Engineer: A phenylalanine juts from a helix at the centre of this site, with arginines close by. The target is an RNA polymerase sigma factor from Actinomycetota, possibly just one domain, and the binder is a nanobody.

Target sequence: MPPLRRLDPDRVAEHLPRLYRAARAWTRSREEAEDLVQETYARVLARPRLLRNEDELGYLLRSLRNTLISQRRAQSRRPVTTELVDEATVGTRASDDPAQAVEIHQVYAAISQLPDEFKDALVAVDIAGLSYPEAARSLGVPEGTLTSRLFRARDRVARLLSD

Starting nanobody: QVQLVESGGGLAKPGGSLRLSCVATGTDFRLSAVGWYRQAPGKDRELVAEITPDGDTKYADSVKGRFTISRDDAKNAVYLQMSDLKSEDTAVYYCNIREPRIVNLRYGRYDYWGQGTRVTVSS

This is the structural model for those sequences.
């Protein structure tokens, strides 16, 4: 049985690249994604959990999603403009290639159009890199539900991008 | 490498029945839409039936009520039960798997095809 470890800043930092990509898929701007990750880290490190290493990313992703939901509730109580869910911004910092940056923007824009349940499944597996069992545990659904949602999410994104 | 092996085709009389089978390897079958297309001589390939991982089905109007598609994810298999066969059902039937994937941060749908199994309906 793998040992349980308490989360600490070094463990959390190891997951940053994947968690940030998930945040970018769920938010409207680089700045919003950075703020989401920062707030999530503050929450999880304030009350560190005992976890197996293999469960850390799934827990962090669930925490990130819960933090996002909290931010959206606060935002809807004080509306300033219309919801900007489909304004996914360009620019991962992972690429200098202009053609690749444009294609990445189109992918994130398509993901932003998904219903939340399908978006969450796709983000957990295709963006954050969780296995099917890990993603199912992170999202609190049976694995069959996860794979069904993942199929729907992938198929819809592919249709949006084919024309 | 994806391989699709069809079986169950052959000669039938009008009003008869056949059951087509297709077994797949090298794919994520649980995450694929699977189905059957057919092509009669001189005609374009047309969809006959398709079934998604969650069991949603789509049928060509010409086969509704006569053909039933099903899948067995444990065996990586898709089946077409063909009943009340008509001469216009004569065609080569192709198994199809449509797999949505990410390739280099691009989503695409990738179609894989079997070699086909011939169905001939004649009196």
């Amino acid at each position: 049985m793998p040992p349980l470890r308490r989360l600490d800043p070094d463990r959390v930092a190891e997951h940053l690249p994947r968690l940030y990509r998930a945040a970018r898929a769920w938010t409207r701007s680089r700045e919003e994604a950075e703020d989401l990750v920062q707030e999530t880290y503050a929450r999880v490190l304030a009350r560190p959990r005992l976890l197996r290493n293999e469960d850390e990313l799934g827990y962090l992703l669930r925490s990130l999603r819960n933090t996002l939901i909290s931010q959206r509730r606060a935002q809807s109580r004080r509306p300033v403009t219309t919801e900007l869910v489909d304004e996914a911004t360009v620019g991962t910092r992972a690429s200098d290639d202009p053609a690749q940056a444009v294609e990445i923007h189109q992918v994130y824009a398509a993901i932003s159009q998904l219903p939340d349940e399908f978006k969450d499944a796709l983000v957990a597996v295709d963006i954050a890199g969780l296995s099917y069992p890990e993603a199912a545990r992170s999202l609190g659904v049976p694995e069959g539900t996860l794979t069904s949602r993942l199929f729907r999410a992938r198929d819809r994104v592919a249709r949006l991008l084919s024309d | 490498q994806v391989q699709l092996v069809e079986s169950g085709g052959g000669l039938a009389k009008p009003g008869g029945s056949l059951r087509l089978s297709c077994v797949a390897t090298g794919t994520d079958f649980r995450l694929s839409a699977v189905g059957w297309y057919r092509q009669a001589p001189g005609k374009d390939r047309e969809l006959v039936a398709e079934i998604t991982p969650d069991g949603d089905t789509k049928y060509a109007d010409s086969v509704k009520g006569r053909f039933t598609i099903s899948r067995d994810d444990a065996k990586n298999a898709v089946y077409l039960q063909m009943s009340d066969l008509k001469s216009e059902d004569t065609a080569v039937y192709y198994c199809n798997i449509r797999e949505p994937r990410i390739v280099n941060l691009r989503y695409g749908r990738y179609d894989y095809w079997g070699q086909g199994t011939r169905v001939t309906v004649s009196s």

Analyst: That phenylalanine is the target's F151, numbering sequentially along each chain rather than by an antibody scheme. None of these binders has been made or assayed; every structure and binding effect is a prediction. Each step is compared with the incumbent, the best design so far.

Engineer: The binder's D28, in CDR1, hydrogen-bonds to the target's Y132. If we swap in D28→R, does the binder hold on any differently?

Analyst: Yes, it is predicted to lose hold, so D28 stays. No reliable bound arrangement emerges. Reversing the charge probably hurts because the target's positive R154 lies nearby.

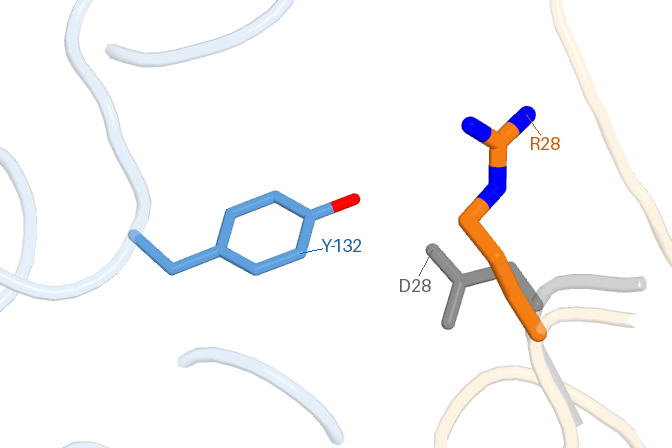
D28→R beside Y132, with the old side chain gray, the new one orange and target residues blue. The close-ups each come from a single predicted structure, whose polar contacts are dashed; the description keeps to bonds found in a majority of the models.

Engineer: In CDR3, P100 rests against the target's F151, R154 and D155, and I102 against its D126. After P100→W + I102→L, does binding go down?

Analyst: Yes, predicted binding goes down, and the pair is dropped. The binder's placement becomes uncertain. Tryptophan may be too bulky for the proline's spot, but neither replacement can be blamed separately.

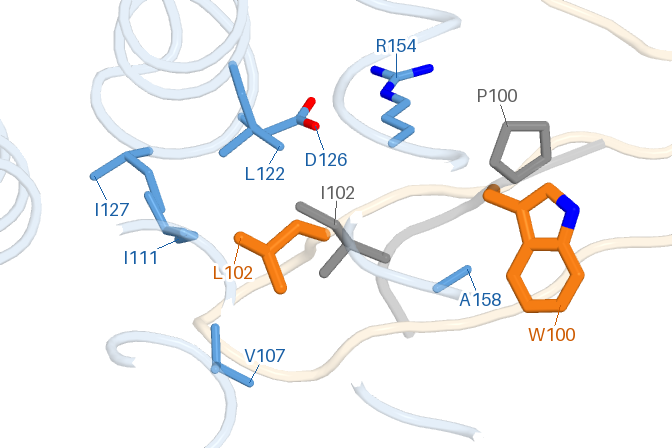
P100→W + I102→L with target residues including L122, D126 and R154.

Engineer: Back to the binder's D28 and its hydrogen bond to the target's Y132. Weaker or stronger with D28→E?

Analyst: Stronger, as modelled, and it becomes the incumbent. E28 keeps the hydrogen bond and adds a salt bridge to the target's R154. The extra methylene likely lets the same negative charge reach both partners.

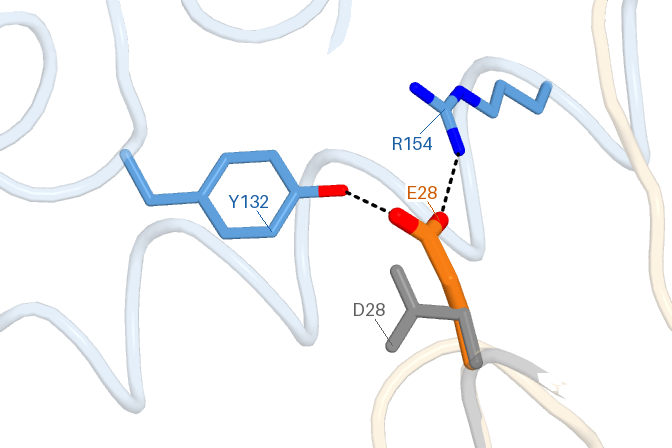
D28→E with the target's Y132 and R154.

Engineer: N104, in CDR3, has no lasting contact with the target. True or false: N104→F would outperform the incumbent.

Analyst: False, it is expected to underperform, so N104 remains. The complex is no longer modelled with confidence. Contacts don't explain this, though the asparagine may help shape the loop.

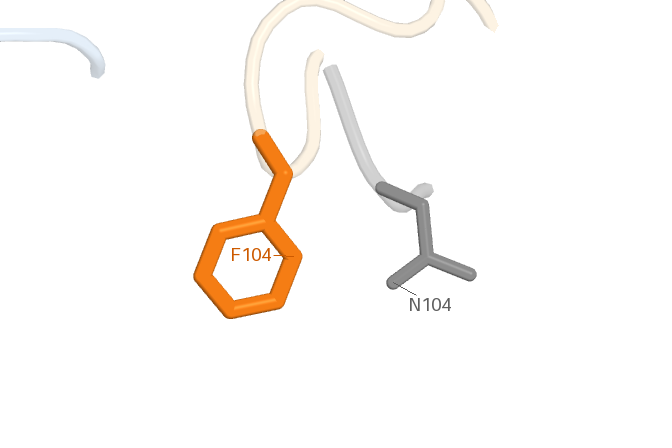
N104→F, with no target residue near enough to draw.

Engineer: E28 bonds to the target's Y132 and R154, while L31, also in CDR1, lies against its Y132, T147 and L150. Summarise the binding consequence of E28→Q + L31→H.

Analyst: Greatly reduced binding is predicted, and both are discarded. No dependable pose is found. Glutamine removes the charge facing R154, and histidine brings polarity to a largely nonpolar patch; either or both could be responsible.

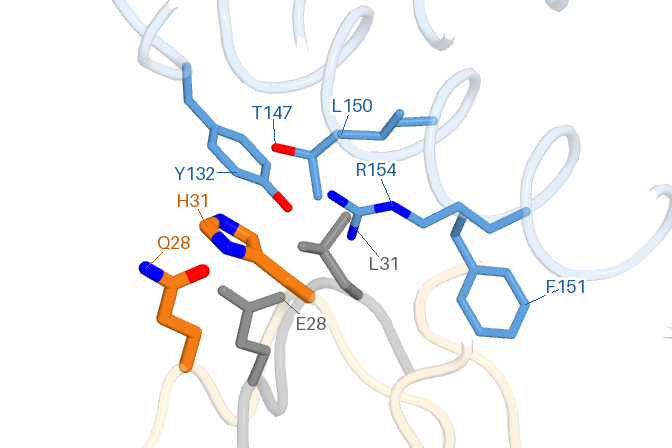
E28→Q + L31→H among the target's Y132, T147, L150, F151 and R154.

Engineer: What's the binding verdict on L31→Q alone, replacing that leucine against the target's Y132, T147 and L150?

Analyst: Unfavorable: weaker predicted binding, so L31 stays. Where the binder sits is again unclear. Glutamine is close to leucine in size, which suggests that the patch objects to its polar amide.

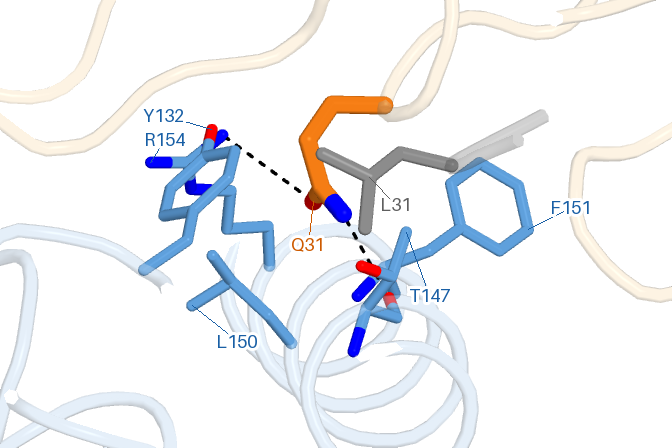
L31→Q near the target's Y132, T147 and L150.

Engineer: S32 in CDR1 grazes the target's F151. D54 in CDR2 touches its S148 and forms a salt bridge with its R152. With S32→I + D54→Y, does the binder hold on any differently?

Analyst: Yes, the prediction is that it loses hold badly, and the incumbent stands. There is no trustworthy pose to inspect. Tyrosine cannot replace the salt bridge, and isoleucine might crowd F151, but their shares of the loss are unknown.

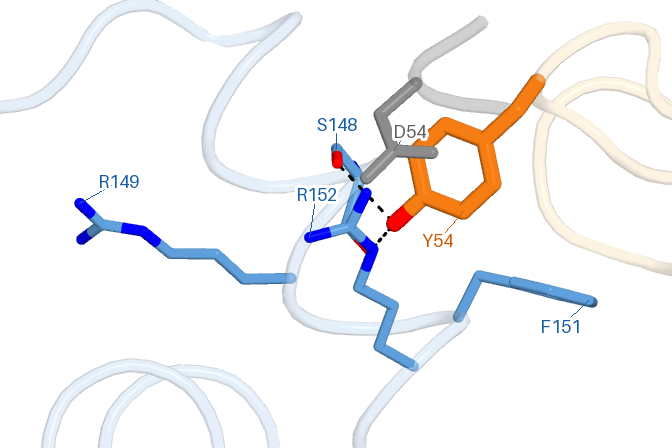
D54→Y with the target's S148, R149, F151 and R152.

Engineer: Take the binder's L31 again, on the target's Y132, T147 and L150. Does binding go down after L31→Y?

Analyst: No, computed binding stays about level, and leucine is retained. Y31 covers the same residues and reaches the target's L146. Neighbouring contacts shuffle: the binder's E28 leans on Y132 while its R30 stops doing so, and its P100 leaves F151. Given the glutamine result, this position seems to need a substantial nonpolar surface, which either leucine or an aromatic ring supplies.

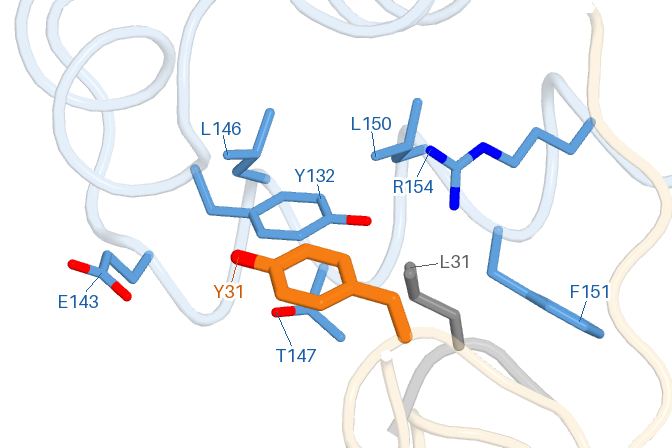
L31→Y with target residues including Y132, L146, T147 and L150.

Engineer: E28 links the target's Y132 and R154, and G108 in CDR3 just brushes its A158. Weaker or stronger with E28→G + G108→T?

Analyst: Much weaker, by prediction, and neither is kept. The binder finds no convincing position. Glycine at 28 removes the carboxylate, while threonine at 108 could restrict a turn that needs glycine's flexibility. This step cannot separate those explanations.

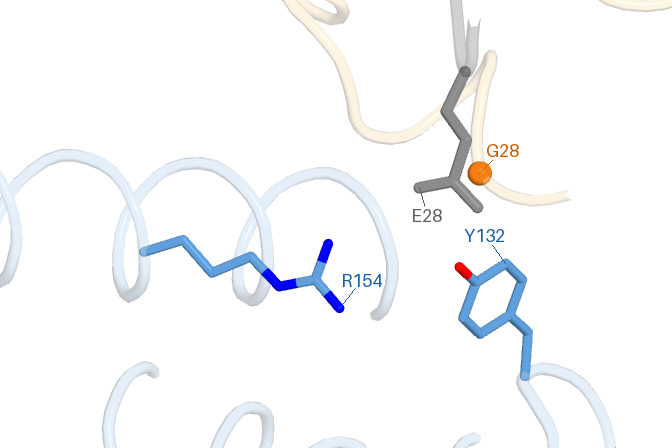
E28→G beside the target's Y132 and R154.

Engineer: R101, in CDR3, makes only glancing contact with the target's R154. True or false: R101→Y would beat the incumbent.

Analyst: False, it is predicted to fall far short, so R101 stays. The bound structure becomes uncertain. So light a contact doesn't account for so large a loss; the arginine may support the loop's conformation.

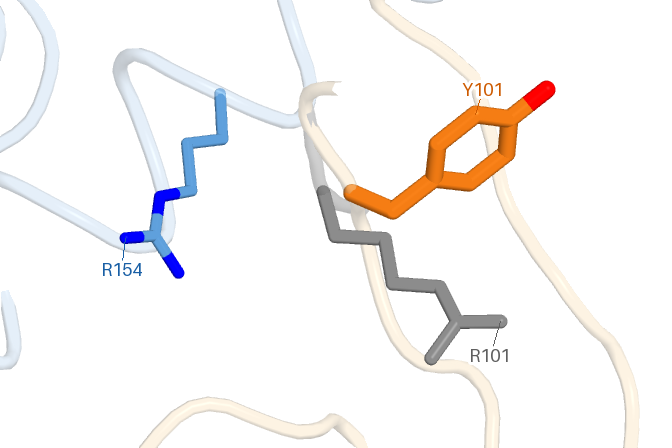
R101→Y near the target's R154.

Engineer: R98, at the base of CDR3, skims the target's F151 and D155. Summarise the binding consequence of R98→Y.

Analyst: Enhanced binding is predicted, and Y98 joins the incumbent. Tyrosine settles against both residues and hydrogen-bonds to D155. Its ring and hydroxyl plausibly suit an aromatic residue next to an acid. The gain comes even though the binder's E28 and R106 lose their salt bridges to the target's R154 and E103, respectively, with E28 now pressing on Y132.

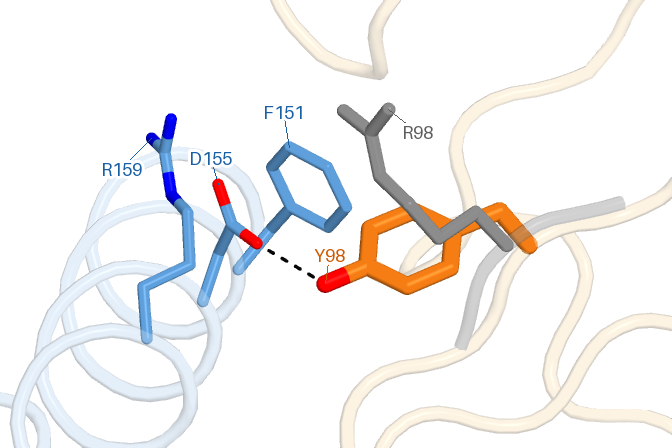
R98→Y with the target's F151, D155 and R159.

Engineer: The binder's I102 lies against the target's D126. What's the binding verdict on I102→F?

Analyst: Favorable: stronger modelled binding, so F102 is carried forward. It still touches D126, and the new contacts appear elsewhere in CDR3. The binder's R106 regains its salt bridge to E103, its Y107 hydrogen-bonds to D126, and its R109 lies along the target's R159. The larger ring may seat the whole loop better.

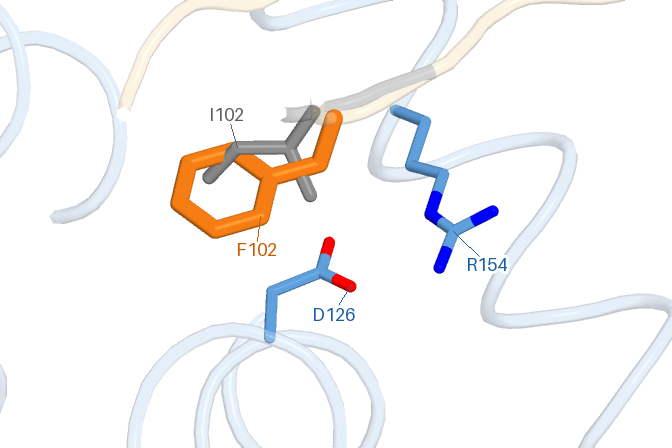
I102→F with the target's D126 and R154.

Engineer: The binder's Y107 spans the target's V107, L122, R154, V157, A158 and L161, besides bonding to D126. If we swap in Y107→N, does the hold change?

Analyst: Yes, it is expected to loosen, and the incumbent keeps Y107. Asparagine reaches only V157, A158 and L161, while the binder's F102 picks up the target's V107 and L122. A polar amide is probably a poor partner for those remaining nonpolar side chains.

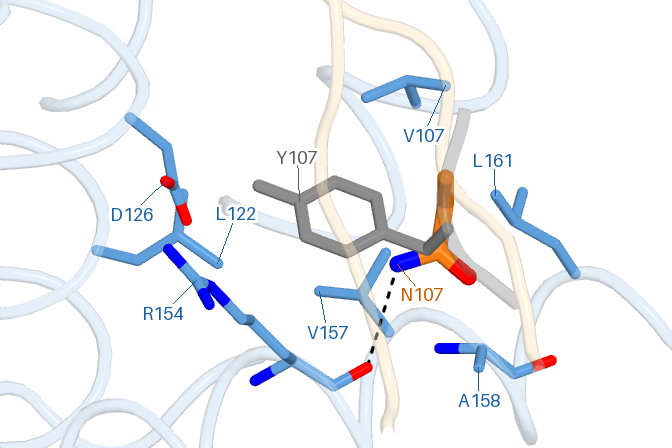
Y107→N with target residues including V107, L122, V157, A158 and L161.

Engineer: R106, in CDR3, has that salt bridge to the target's E103. After R106→H, does binding go down?

Analyst: No, it stays roughly level in the prediction, and R106 is left in place. Histidine makes no persistent contact with the target, so the salt bridge appears to contribute little.

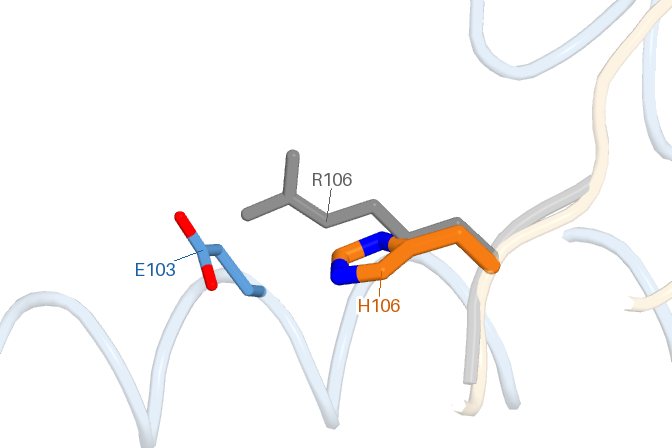
R106→H beside the target's E103.

Engineer: G55 in CDR2 has no stable target contact. The binder's Y107 bonds to the target's D126 and covers its V107, L122, R154, V157, A158 and L161. Weaker or stronger with G55→R + Y107→P?

Analyst: Stronger, as computed, and both enter the incumbent. R55 has no stable contact either. P107 touches the target's V157, A158 and L161, while the binder's F102 extends to its V107, L122 and V157. That closely resembles the asparagine arrangement, so contacts alone don't explain the opposite outcome. Proline is nonpolar and may stiffen the loop usefully, but with R55 arriving alongside, it cannot take sole credit.

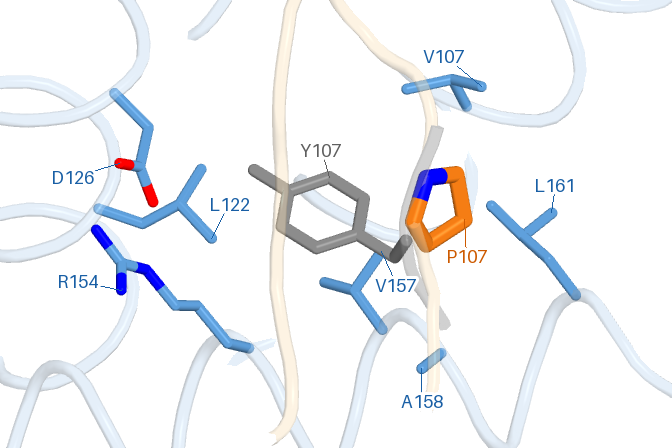
Y107→P with target residues including L122, D126, V157, A158 and L161.

Engineer: The binder's R101 only grazes the target's R154, and its F102 now nestles among V107, L122, D126, R154 and V157. True or false: R101→H + F102→Y would outperform the incumbent.

Analyst: False, the pair is predicted to underperform and is set aside. H101 still grazes R154. Y102 keeps the target's V107, L122 and D126 but trades R154 and V157 for I111 and I127, and the binder's P107 slips off A158. The hydroxyl may fit this mostly nonpolar pocket poorly. However, replacing R101 alone with tyrosine is also unfavorable, so losing that arginine could be the cause.

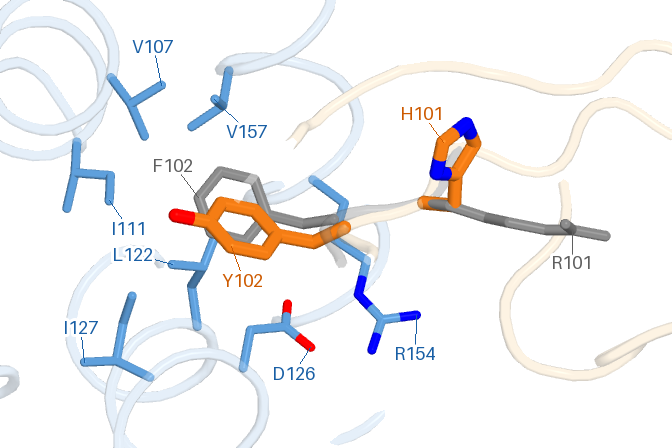
R101→H + F102→Y with target residues including V107, I111, L122, D126 and R154.

Engineer: The binder's Y98 sits against the target's F151 and D155, with a hydrogen bond to the latter. Summarise the binding consequence of Y98→R.

Analyst: Reduced binding is predicted, so Y98 stays. Arginine again makes only faint contact with both. The binder's R109 gains a salt bridge to D155 but loses a hydrogen bond to the target's S162, and its P53 leaves the target's S148. Tyrosine is thus preferred in two different backgrounds, which supports the value of its ring and hydroxyl.

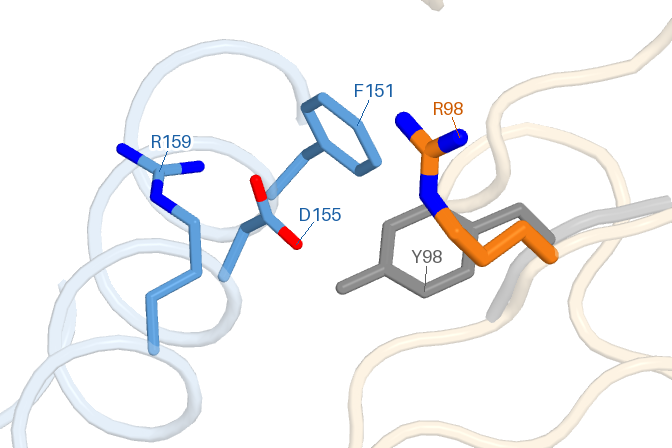
Y98→R with the target's F151, D155 and R159.

Engineer: Which design comes out best overall?

Analyst: The one carrying D28→E + G55→R + R98→Y + I102→F + Y107→P. It is predicted to bind far better than the start, with a confidently modelled interface in which E28 again has its salt bridge to the target's R154.

Final nanobody: QVQLVESGGGLAKPGGSLRLSCVATGTEFRLSAVGWYRQAPGKDRELVAEITPDRDTKYADSVKGRFTISRDDAKNAVYLQMSDLKSEDTAVYYCNIYEPRFVNLRPGRYDYWGQGTRVTVSS

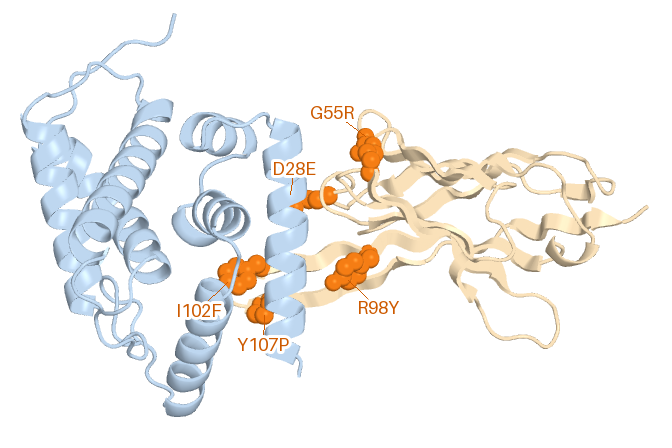
The whole final complex, with the target pale blue, the binder pale orange and side chains that differ from the start as orange spheres.

Engineer: What does this target want from a binder?

Analyst: The predictions favor nonpolar cover for its helices, edged by acids that meet its arginines. The target's F151 is surrounded by the binder's A33, P53, Y98 and P100, with tyrosine at 98 also bonding to D155. In CDR1, glutamate suits position 28, reaching the target's Y132 and R154, while leucine or tyrosine at 31 covers T147 and L150. The binder's R30 pairs with the target's E143, and its D54 and D56 with R152, although none of those is changed on its own.

In CDR3, the predictions favor phenylalanine at 102, which ends up among the target's V107, L122 and V157, and a side chain with nonpolar surface at 107 against V157, A158 and L161. Proline serves there, at least in company with R55. The salt bridge from the binder's R106 looks dispensable.

They disfavor arginine at binder positions 28 and 98, and polar amides at 31 and 107. They also disfavor tyrosine at 101 and phenylalanine at 104, so a loop residue with little target contact is not necessarily free to change.